# Mutating a minibinder against a Nitrospinota tetratricopeptide repeat protein

The target was a tetratricopeptide repeat protein from Nitrospinota.

Target sequence: MKRLAFILVLLFFSFTSSCSNSPELALKLPNEANPEANKHNDEGISHYNQGHYNEALKHFHMASEVDSRIGESHYNEAISLDALGRHGEATDHFFVARKYASGNLAILQSQILNAHAPMDREGS

Starting binder sequence: SEEEVKRRFTAAMRANGASEADIEQWWKTFLMARESKRQTARDRGEPVTDDEVIAHLAEHFRKQNQ

Predicted starting complex, target first:
Amino acid sequence: MKRLAFILVLLFFSFTSSCSNSPELALKLPNEANPEANKHNDEGISHYNQGHYNEALKHFHMASEVDSRIGESHYNEAISLDALGRHGEATDHFFVARKYASGNLAILQSQILNAHAPMDREGS
Amino acid sequence: SEEEVKRRFTAAMRANGASEADIEQWWKTFLMARESKRQTARDRGEPVTDDEVIAHLAEHFRKQNQ
Repeated sequence: MKRLAFILVLLFFSFTSSCSNSPELALKLPNEANPEANKHNDEGISHYNQGHYNEALKHFHMASEVDSRIGESHYNEAISLDALGRHGEATDHFFVARKYASGNLAILQSQILNAHAPMDREGS
Repeated sequence: SEEEVKRRFTAAMRANGASEADIEQWWKTFLMARESKRQTARDRGEPVTDDEVIAHLAEHFRKQNQ
């Protein structure tokens, strides 16, 4: 049951299960990120997992304000914006997330990111 | 050379339990991750080493399949 239920990711999937709206999974920052950015991002993840997308977005944005070159916090802003229906703003953040992905496969292989920001298009 | 990088990648993936089909699929993933990591690291002025990317992906594969 839970094996890949994690889902994360990469998932692939083993299972597309579901109907429960496999919501996108918010990402932790890398270990070497500024601790203040980590703290804001972790708070954002907590709100995101509760479906509190406006609050999550505020915290993810604060993490990006601490360091604007962290792909993961921009990715988390993007998925929060997308959940709020703010798709154009989400697209902008998905482009930034890919630019600063630094090899993170959860960003590079994200289906929602690729739907918003196809590889053949640069951010505008 | 790229052939040598691929041999080292293949060996690391096998050491972490990858099948030949996994290796073939993850080679494309390796190329994408390496380019992404190089792009992000440009502020340091030094390229990322191939071995660093190989180790990262092999560990990621292992964690994903545990």

However plausible they look, all structures and binding outcomes here were computed, not measured.

## Trial 1: D43G and H60N

In the starting binder, Asp43 on helix 2 formed a salt bridge with target Arg69, and His60 on helix 3 rested against target Leu105. For D43G with H60N, predicted binding was about steady, and the starting design remained the current lead.

Gly43 only grazed Arg69, Asn60 kept the Leu105 contact, and binder His56 gained a hydrogen bond to the backbone of target Gly103. The salt bridge may have been dispensable, or its loss offset.

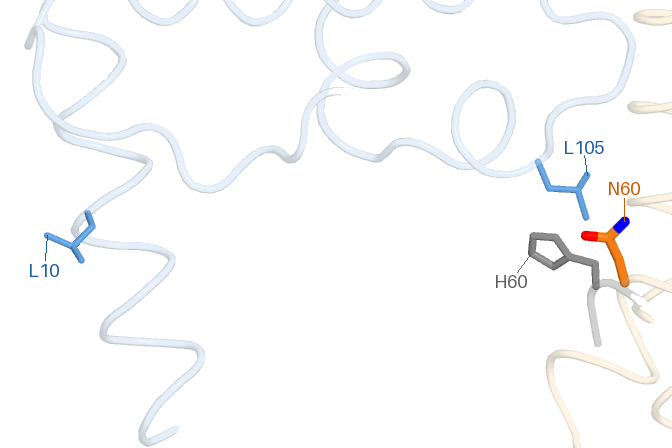
H60N near target Leu10 and Leu105, with the old side chain gray, the new one orange and target residues blue. These views use one predicted model apiece and draw its polar contacts as dashes; the text counts only contacts that most of the models share.

## Trial 2: M32Y and S36E

On binder helix 2, Met32 lay against target Leu108 and Gln109, while Ser36 touched Leu108 and hydrogen-bonded to the target backbone at Ser102 and Gly103. Given these mutations, predicted binding dropped sharply.

The variant could not be placed reliably on the target and was discarded. Glutamate may have been too long to reproduce serine's close backbone bonds, though tyrosine could also have contributed.

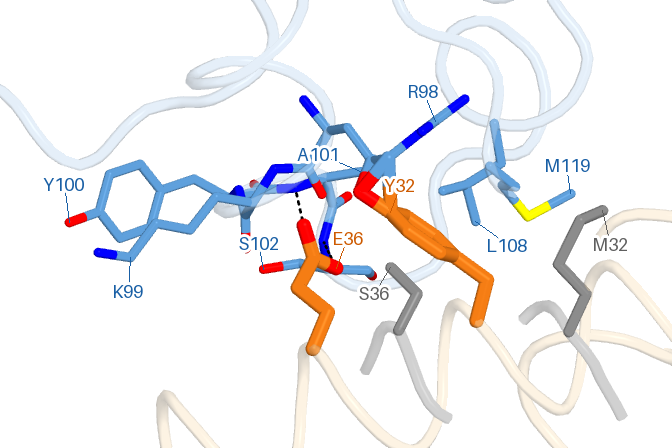
S36E and M32Y with target Arg98 through Ser102, Leu108 and Met119.

## Trial 3: M32Y and L57K

The same replacement of Met32 was paired with a mutation of Leu57, which reached from binder helix 3 to target Leu105. The mutant's modelled binding was greatly diminished.

No dependable complex emerged. Lysine would bring a charge into a nonpolar contact between leucines, a plausible cost that could not be separated from that of M32Y.

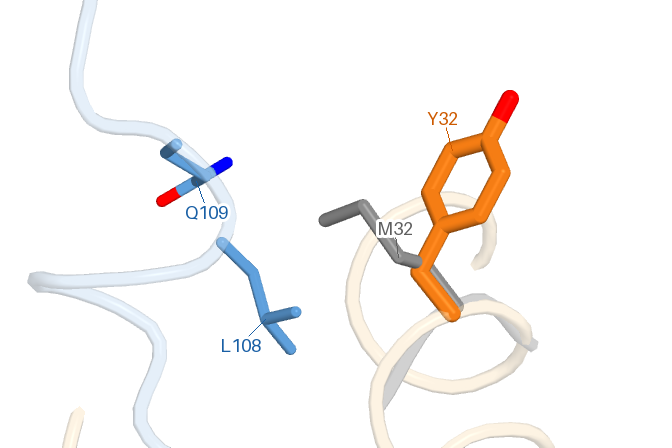
M32Y overlaid on the earlier design's pose, beside target Leu108 and Gln109.

## Trial 4: A33G and D43N

Ala33 on binder helix 2 lightly brushed target Gly103, Leu105 and Leu108, and Asp43 paired with target Arg69. Introduced together, these mutations were a major setback for predicted binding.

The binder's placement became uncertain. Because losing Asp43 had been tolerated in trial 1, suspicion fell more on Gly33, as glycine tends to destabilize helices.

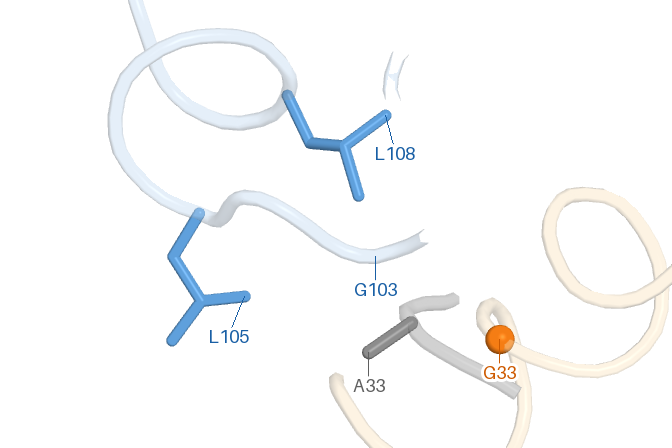
A33G superimposed on the earlier pose, with target Gly103, Leu105 and Leu108.

## Trial 5: M32E and L57Q

This variant was built from the current lead by replacing Met32, next to target Leu108 and Gln109, and Leu57, next to target Leu105. It was predicted to be by far the weaker binder.

Its contacts could not be assigned. Both mutations put polar groups where nonpolar side chains had met target leucines, probably eroding hydrophobic packing.

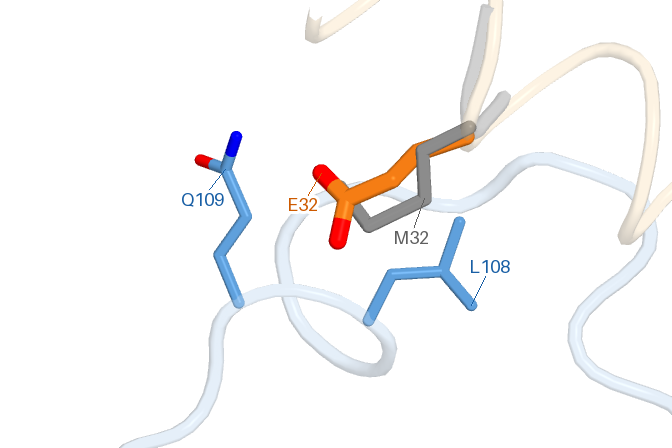
M32E beside target Leu108 and Gln109.

## Trial 6: K37S

Lys37 on binder helix 2 leaned against target Ser102. Carrying K37S, the binder was impaired in predicted binding relative to the current lead.

The variant had no well-defined position on the target. Lysine offers a long hydrocarbon stem as well as a charge, and serine may have lacked that reach.

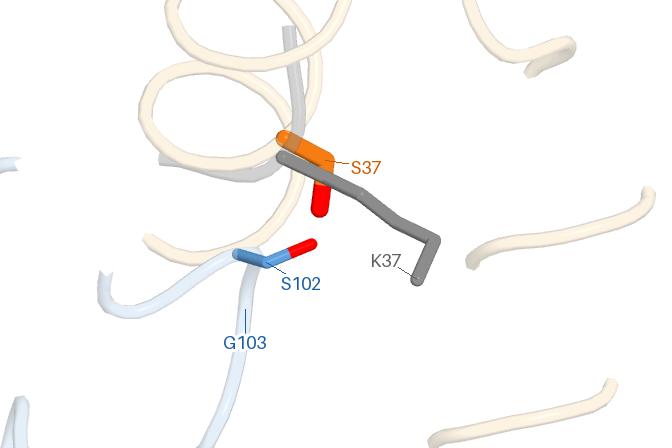
K37S laid over the earlier pose, near target Ser102 and Gly103.

## Trial 7: A33Y

Binder Ala33, just within reach of target Gly103, Leu105 and Leu108, was now mutated alone. For A33Y, computed binding was much lower.

No trustworthy arrangement was found. An aromatic ring probably needed more room than this close approach allowed. Alanine, both small and helix-favoring, seemed to suit the site.

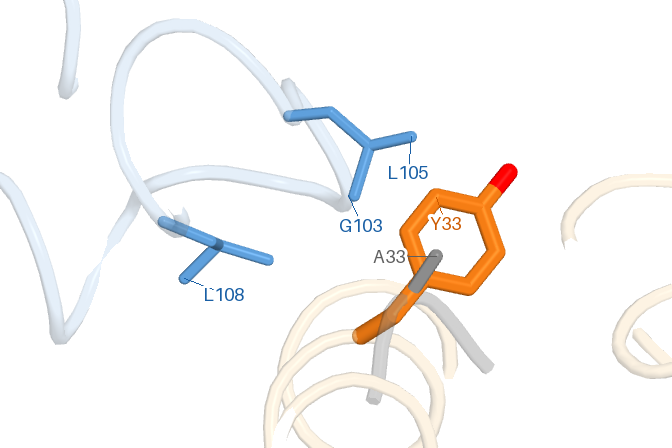
A33Y among target Gly103, Leu105 and Leu108.

## Trial 8: S36W

Binder Ser36 hydrogen-bonded to the target's loop at Ser102 and Gly103 and contacted target Leu108. Given S36W, predicted binding fell steeply.

The complex could not be modelled with confidence, and this time position 36 alone was responsible. Tryptophan removed the hydroxyl and likely crowded the loop.

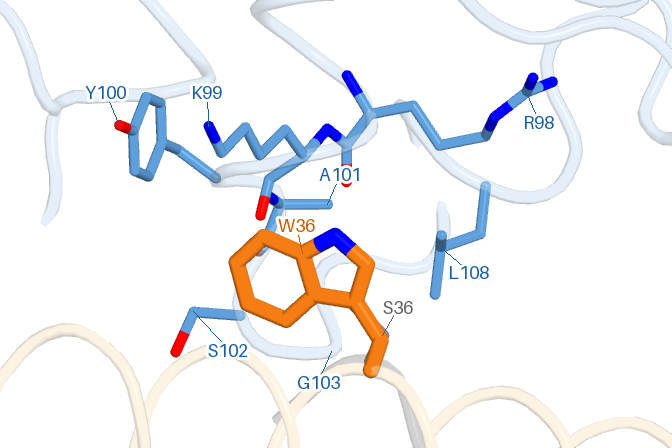
S36W overlaid on the earlier pose, with target Arg98 through Gly103 and Leu108.

## Trial 9: M32W and K37T

Binder Met32 contacted target Leu108 and Gln109, and binder Lys37 contacted target Ser102. In the double mutant, expected binding was severely diminished.

The binding geometry was unresolved. Tryptophan is bulkier and less pliable than methionine, while threonine is short and branched near the backbone, so either might have spoiled the fit.

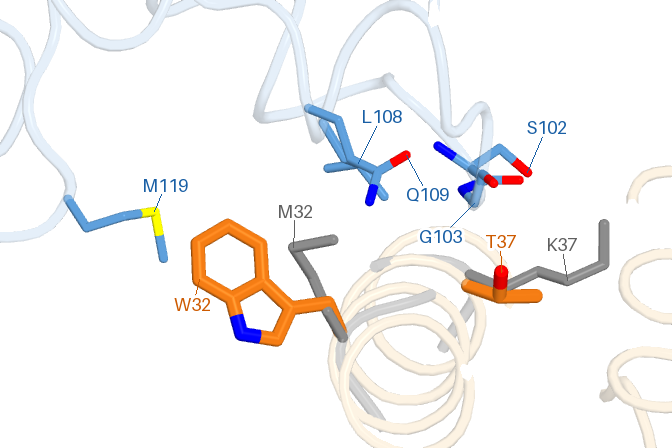
M32W and K37T set on the earlier pose, with target Ser102, Gly103, Leu108, Gln109 and Met119.

## Trial 10: Q25L and K37Y

On binder helix 2, Gln25 had no consistent target partner, whereas Lys37 met target Ser102. Together, the mutations were a large setback for modelled binding.

No reliable placement resulted. A rigid ring against the target loop seemed the likelier cause, although Q25L was never tested separately.

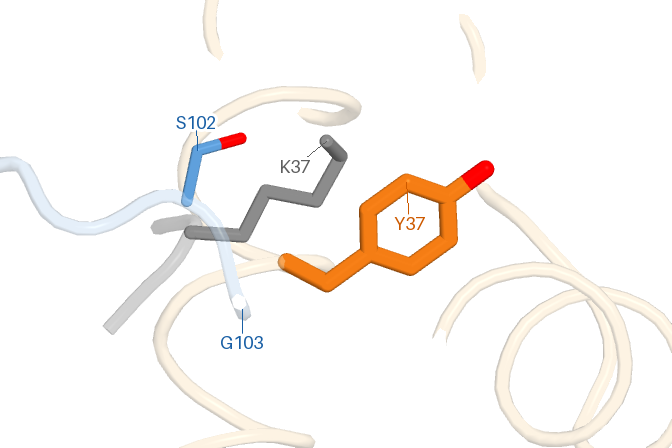
K37Y next to target Ser102 and Gly103.

## Trial 11: R42D

The R42D variant reversed a charge on binder helix 2, where Arg42 made no lasting target contact. It was predicted to be neither appreciably stronger nor weaker, so the starting design stayed the current lead.

Asp42 also stayed free of the target, which probably explained the tolerance. Binder Lys37 gained a hydrogen bond to the backbone of target Ser102, without evident benefit.

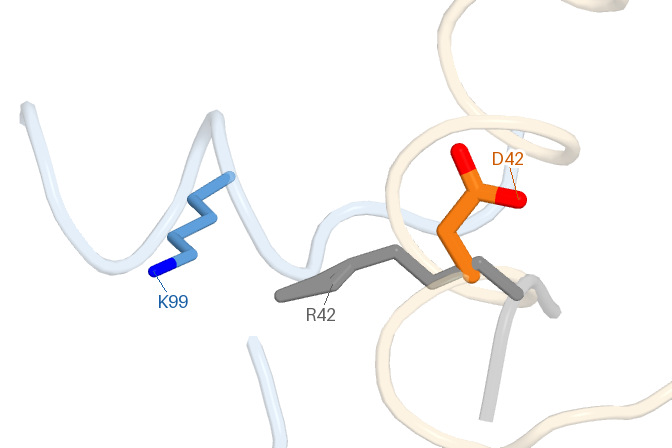
R42D with target Lys99.

## Trial 12: T40A and H60Q

Thr40 on binder helix 2 hydrogen-bonded to the target backbone at Lys99 and Ser102 and pressed against Tyr100 and Ser102. Binder His60 touched target Leu105. Carrying both mutations, the binder was greatly improved in predicted binding and became the current lead.

Ala40 merely skimmed Ser102, Gln60 stayed against Leu105, and the binder shifted. Its Trp26 and Thr29 now reached target Gln109, and its Met32 reached target Arg98. Meanwhile, Thr29 left target Leu105, and binder Ser36 left target Leu108.

A smaller residue at position 40 may have let the helix settle into a fit worth more than the lost hydrogen bonds, but neither mutation was tested alone.

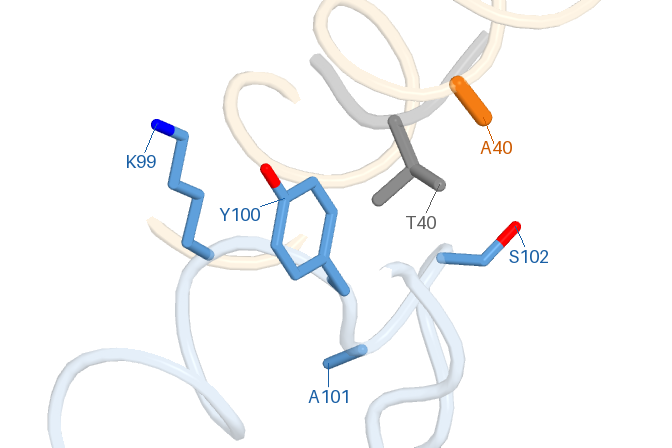
T40A with target Lys99, Tyr100, Ala101 and Ser102.

## Trial 13: S36R and Q39H

In the current lead, Ser36 touched target Ala101 and still bonded to the target backbone at Ser102 and Gly103. One turn along the binder helix, Gln39 lay against target Lys99 and Tyr100. For S36R with Q39H, predicted binding was far lower.

No credible complex was obtained. Arginine probably overfilled the serine's site, leaving the effect of Q39H unknown.

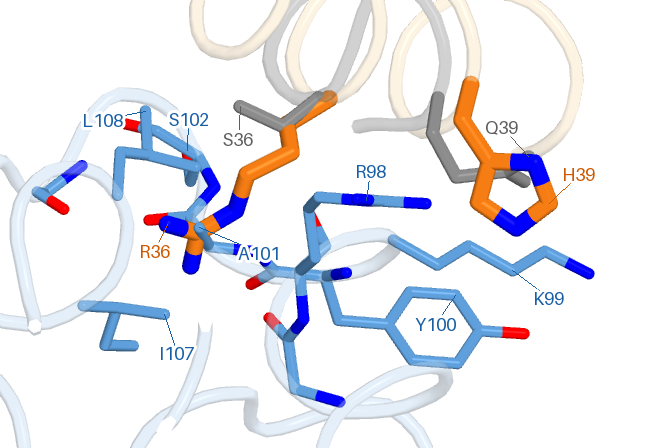
S36R and Q39H superimposed on the earlier pose, with target residues including Ala97 through Ser102.

## Trial 14: S36D and R44K

Binder Ser36 gripped the target loop, while Arg44, farther along helix 2, made only glancing contact with target Arg69. Given this pair, computed binding dropped heavily.

The binder's orientation was uncertain. R44K was conservative and peripheral, making S36D the likelier cause: aspartate's carboxylate cannot donate a hydrogen bond as serine's hydroxyl can.

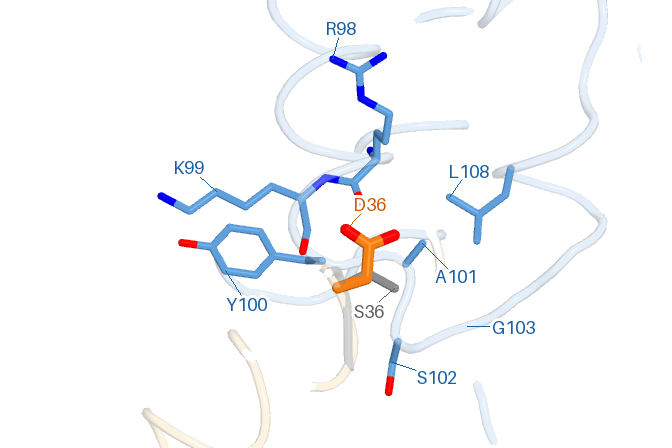
S36D laid over the earlier pose, with target Arg98 through Gly103 and Leu108.

## Trial 15: K37M

Since the shift, binder Lys37 had rested against target Gly103. In mutant K37M, predicted binding was strongly enhanced, and it became the current lead.

Met37 contacted both target Ser102 and Gly103, and binder His56 gained a hydrogen bond to the Gly103 backbone. Methionine likely kept lysine's reach without the cost of burying a charge. Serine, threonine and tyrosine, all tried before the shift, lacked such a long, flexible chain.

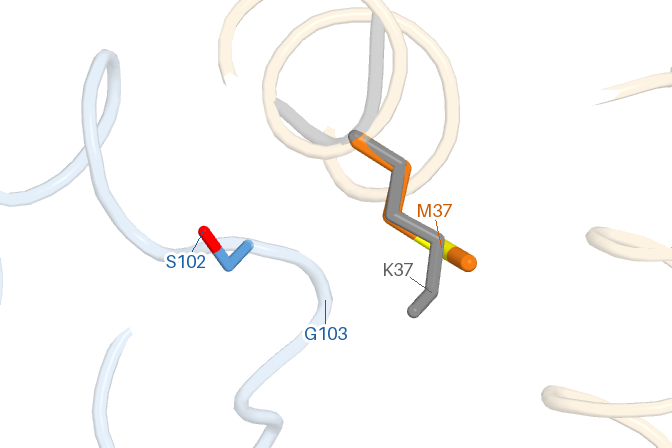
K37M beside target Ser102 and Gly103.

## Trial 16: W27M and S36D

Trp27 on binder helix 2 had no persistent target contact, while Ser36 engaged target Ala101, Ser102 and Gly103. Introduced into the current lead, these mutations were a severe setback for expected binding.

New contacts could not be established. The repeated loss with S36D pointed toward aspartate, although removing Trp27 might also have disturbed the binder's fold.

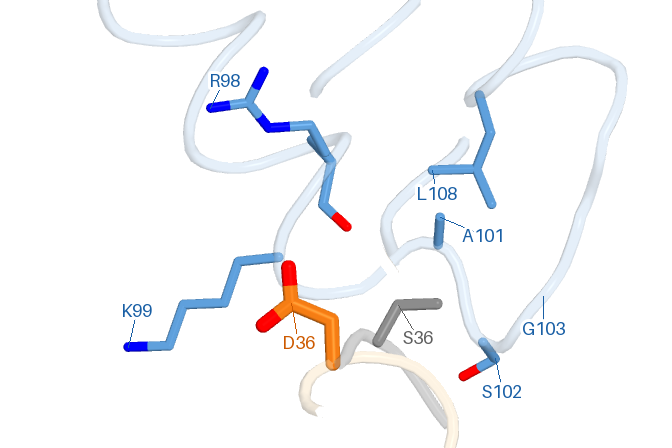
S36D set on the earlier pose, with target Arg98, Lys99, Ala101 through Gly103 and Leu108.

## Trial 17: Q64M

The Q64M variant was built from the current lead, whose Gln64 on helix 3 hydrogen-bonded to target Gln109. It was predicted to be the weaker binder and was set aside.

Met64 only brushed target Leu105 and Gln109. Binder Thr29 gained a hydrogen bond to Gln109, apparently too little to compensate for the missing amide.

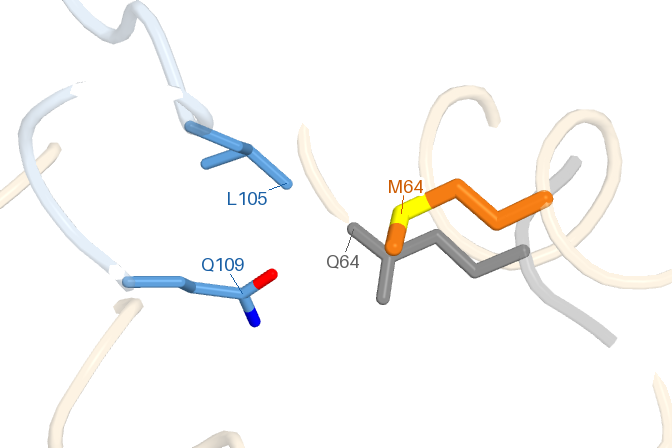
Q64M near target Leu105 and Gln109.

## Trial 18: L57W

Binder Leu57 sat against target Leu105. Carrying L57W, the binder was badly impaired in modelled binding compared with the current lead.

It could not be positioned reliably. Tryptophan is also hydrophobic, so size and shape probably mattered at this contact.

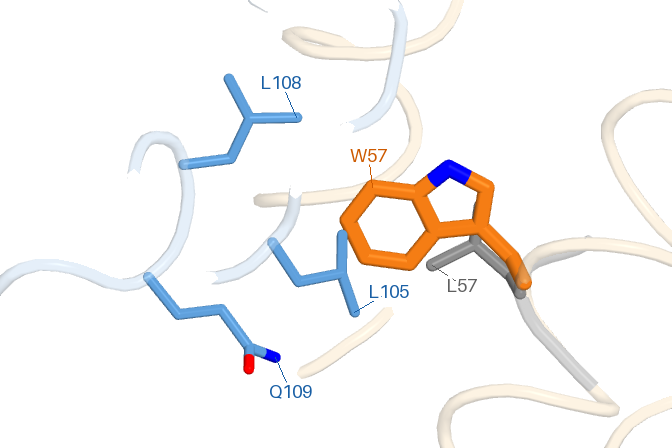
L57W overlaid on the earlier pose, with target Leu105, Leu108 and Gln109.

## Trial 19: Q64F

Binder Gln64, the hydrogen-bond partner of target Gln109, was replaced with phenylalanine. For Q64F, predicted binding was much lower.

Phe64 settled against target Leu105, and binder Thr29 again bonded to Gln109. As with methionine, a nonpolar side chain seemed a poor substitute for the amide. The contacts did not explain why phenylalanine cost more.

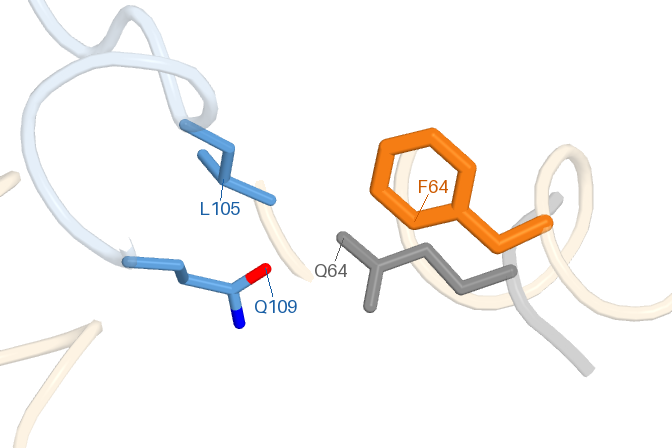
Q64F near target Leu105 and Gln109.

## What the predictions favored

The best design carried K37M, T40A and H60Q. It was predicted to bind far better than the starting binder, with a confidently modelled interface.

Final binder sequence: SEEEVKRRFTAAMRANGASEADIEQWWKTFLMARESMRQAARDRGEPVTDDEVIAHLAEQFRKQNQ

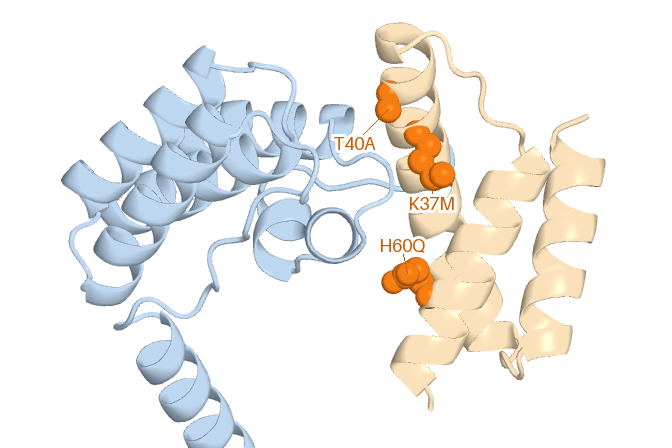
The whole final complex, with the target pale blue, the binder pale orange and side chains differing from the start as orange spheres.

Along the target's loop from Ala101 to Gly103, the predictions favored a close fit by binder helix 2: compact Ala33, a small hydrogen-bonding Ser36 and a long, uncharged Met37. Binder His56 added a hydrogen bond to the loop's backbone. Ala40 and Gln60 were favored as a pair.

Around target Leu105, they favored moderately sized, nonpolar Leu57 on the binder, supported by Trp26, Thr29 and Gln60. The binder's flexible Met32 spanned target Arg98, Leu108 and Met119, and its Gln64 supplied an amide for target Gln109. Binder Lys28 and Leu31 also met Met119, and binder Gln39 met target Lys99 and Tyr100. The salt bridge from binder Asp43 to target Arg69 persisted but had seemed less essential.

The predictions disfavored large aromatic residues at binder positions 33, 36 and 57, serine at 37, and nonpolar replacements at 64. Charged residues at 32, 36 or 57 and aromatic residues at 32 or 37 also fared poorly, though they were tested only alongside other mutations.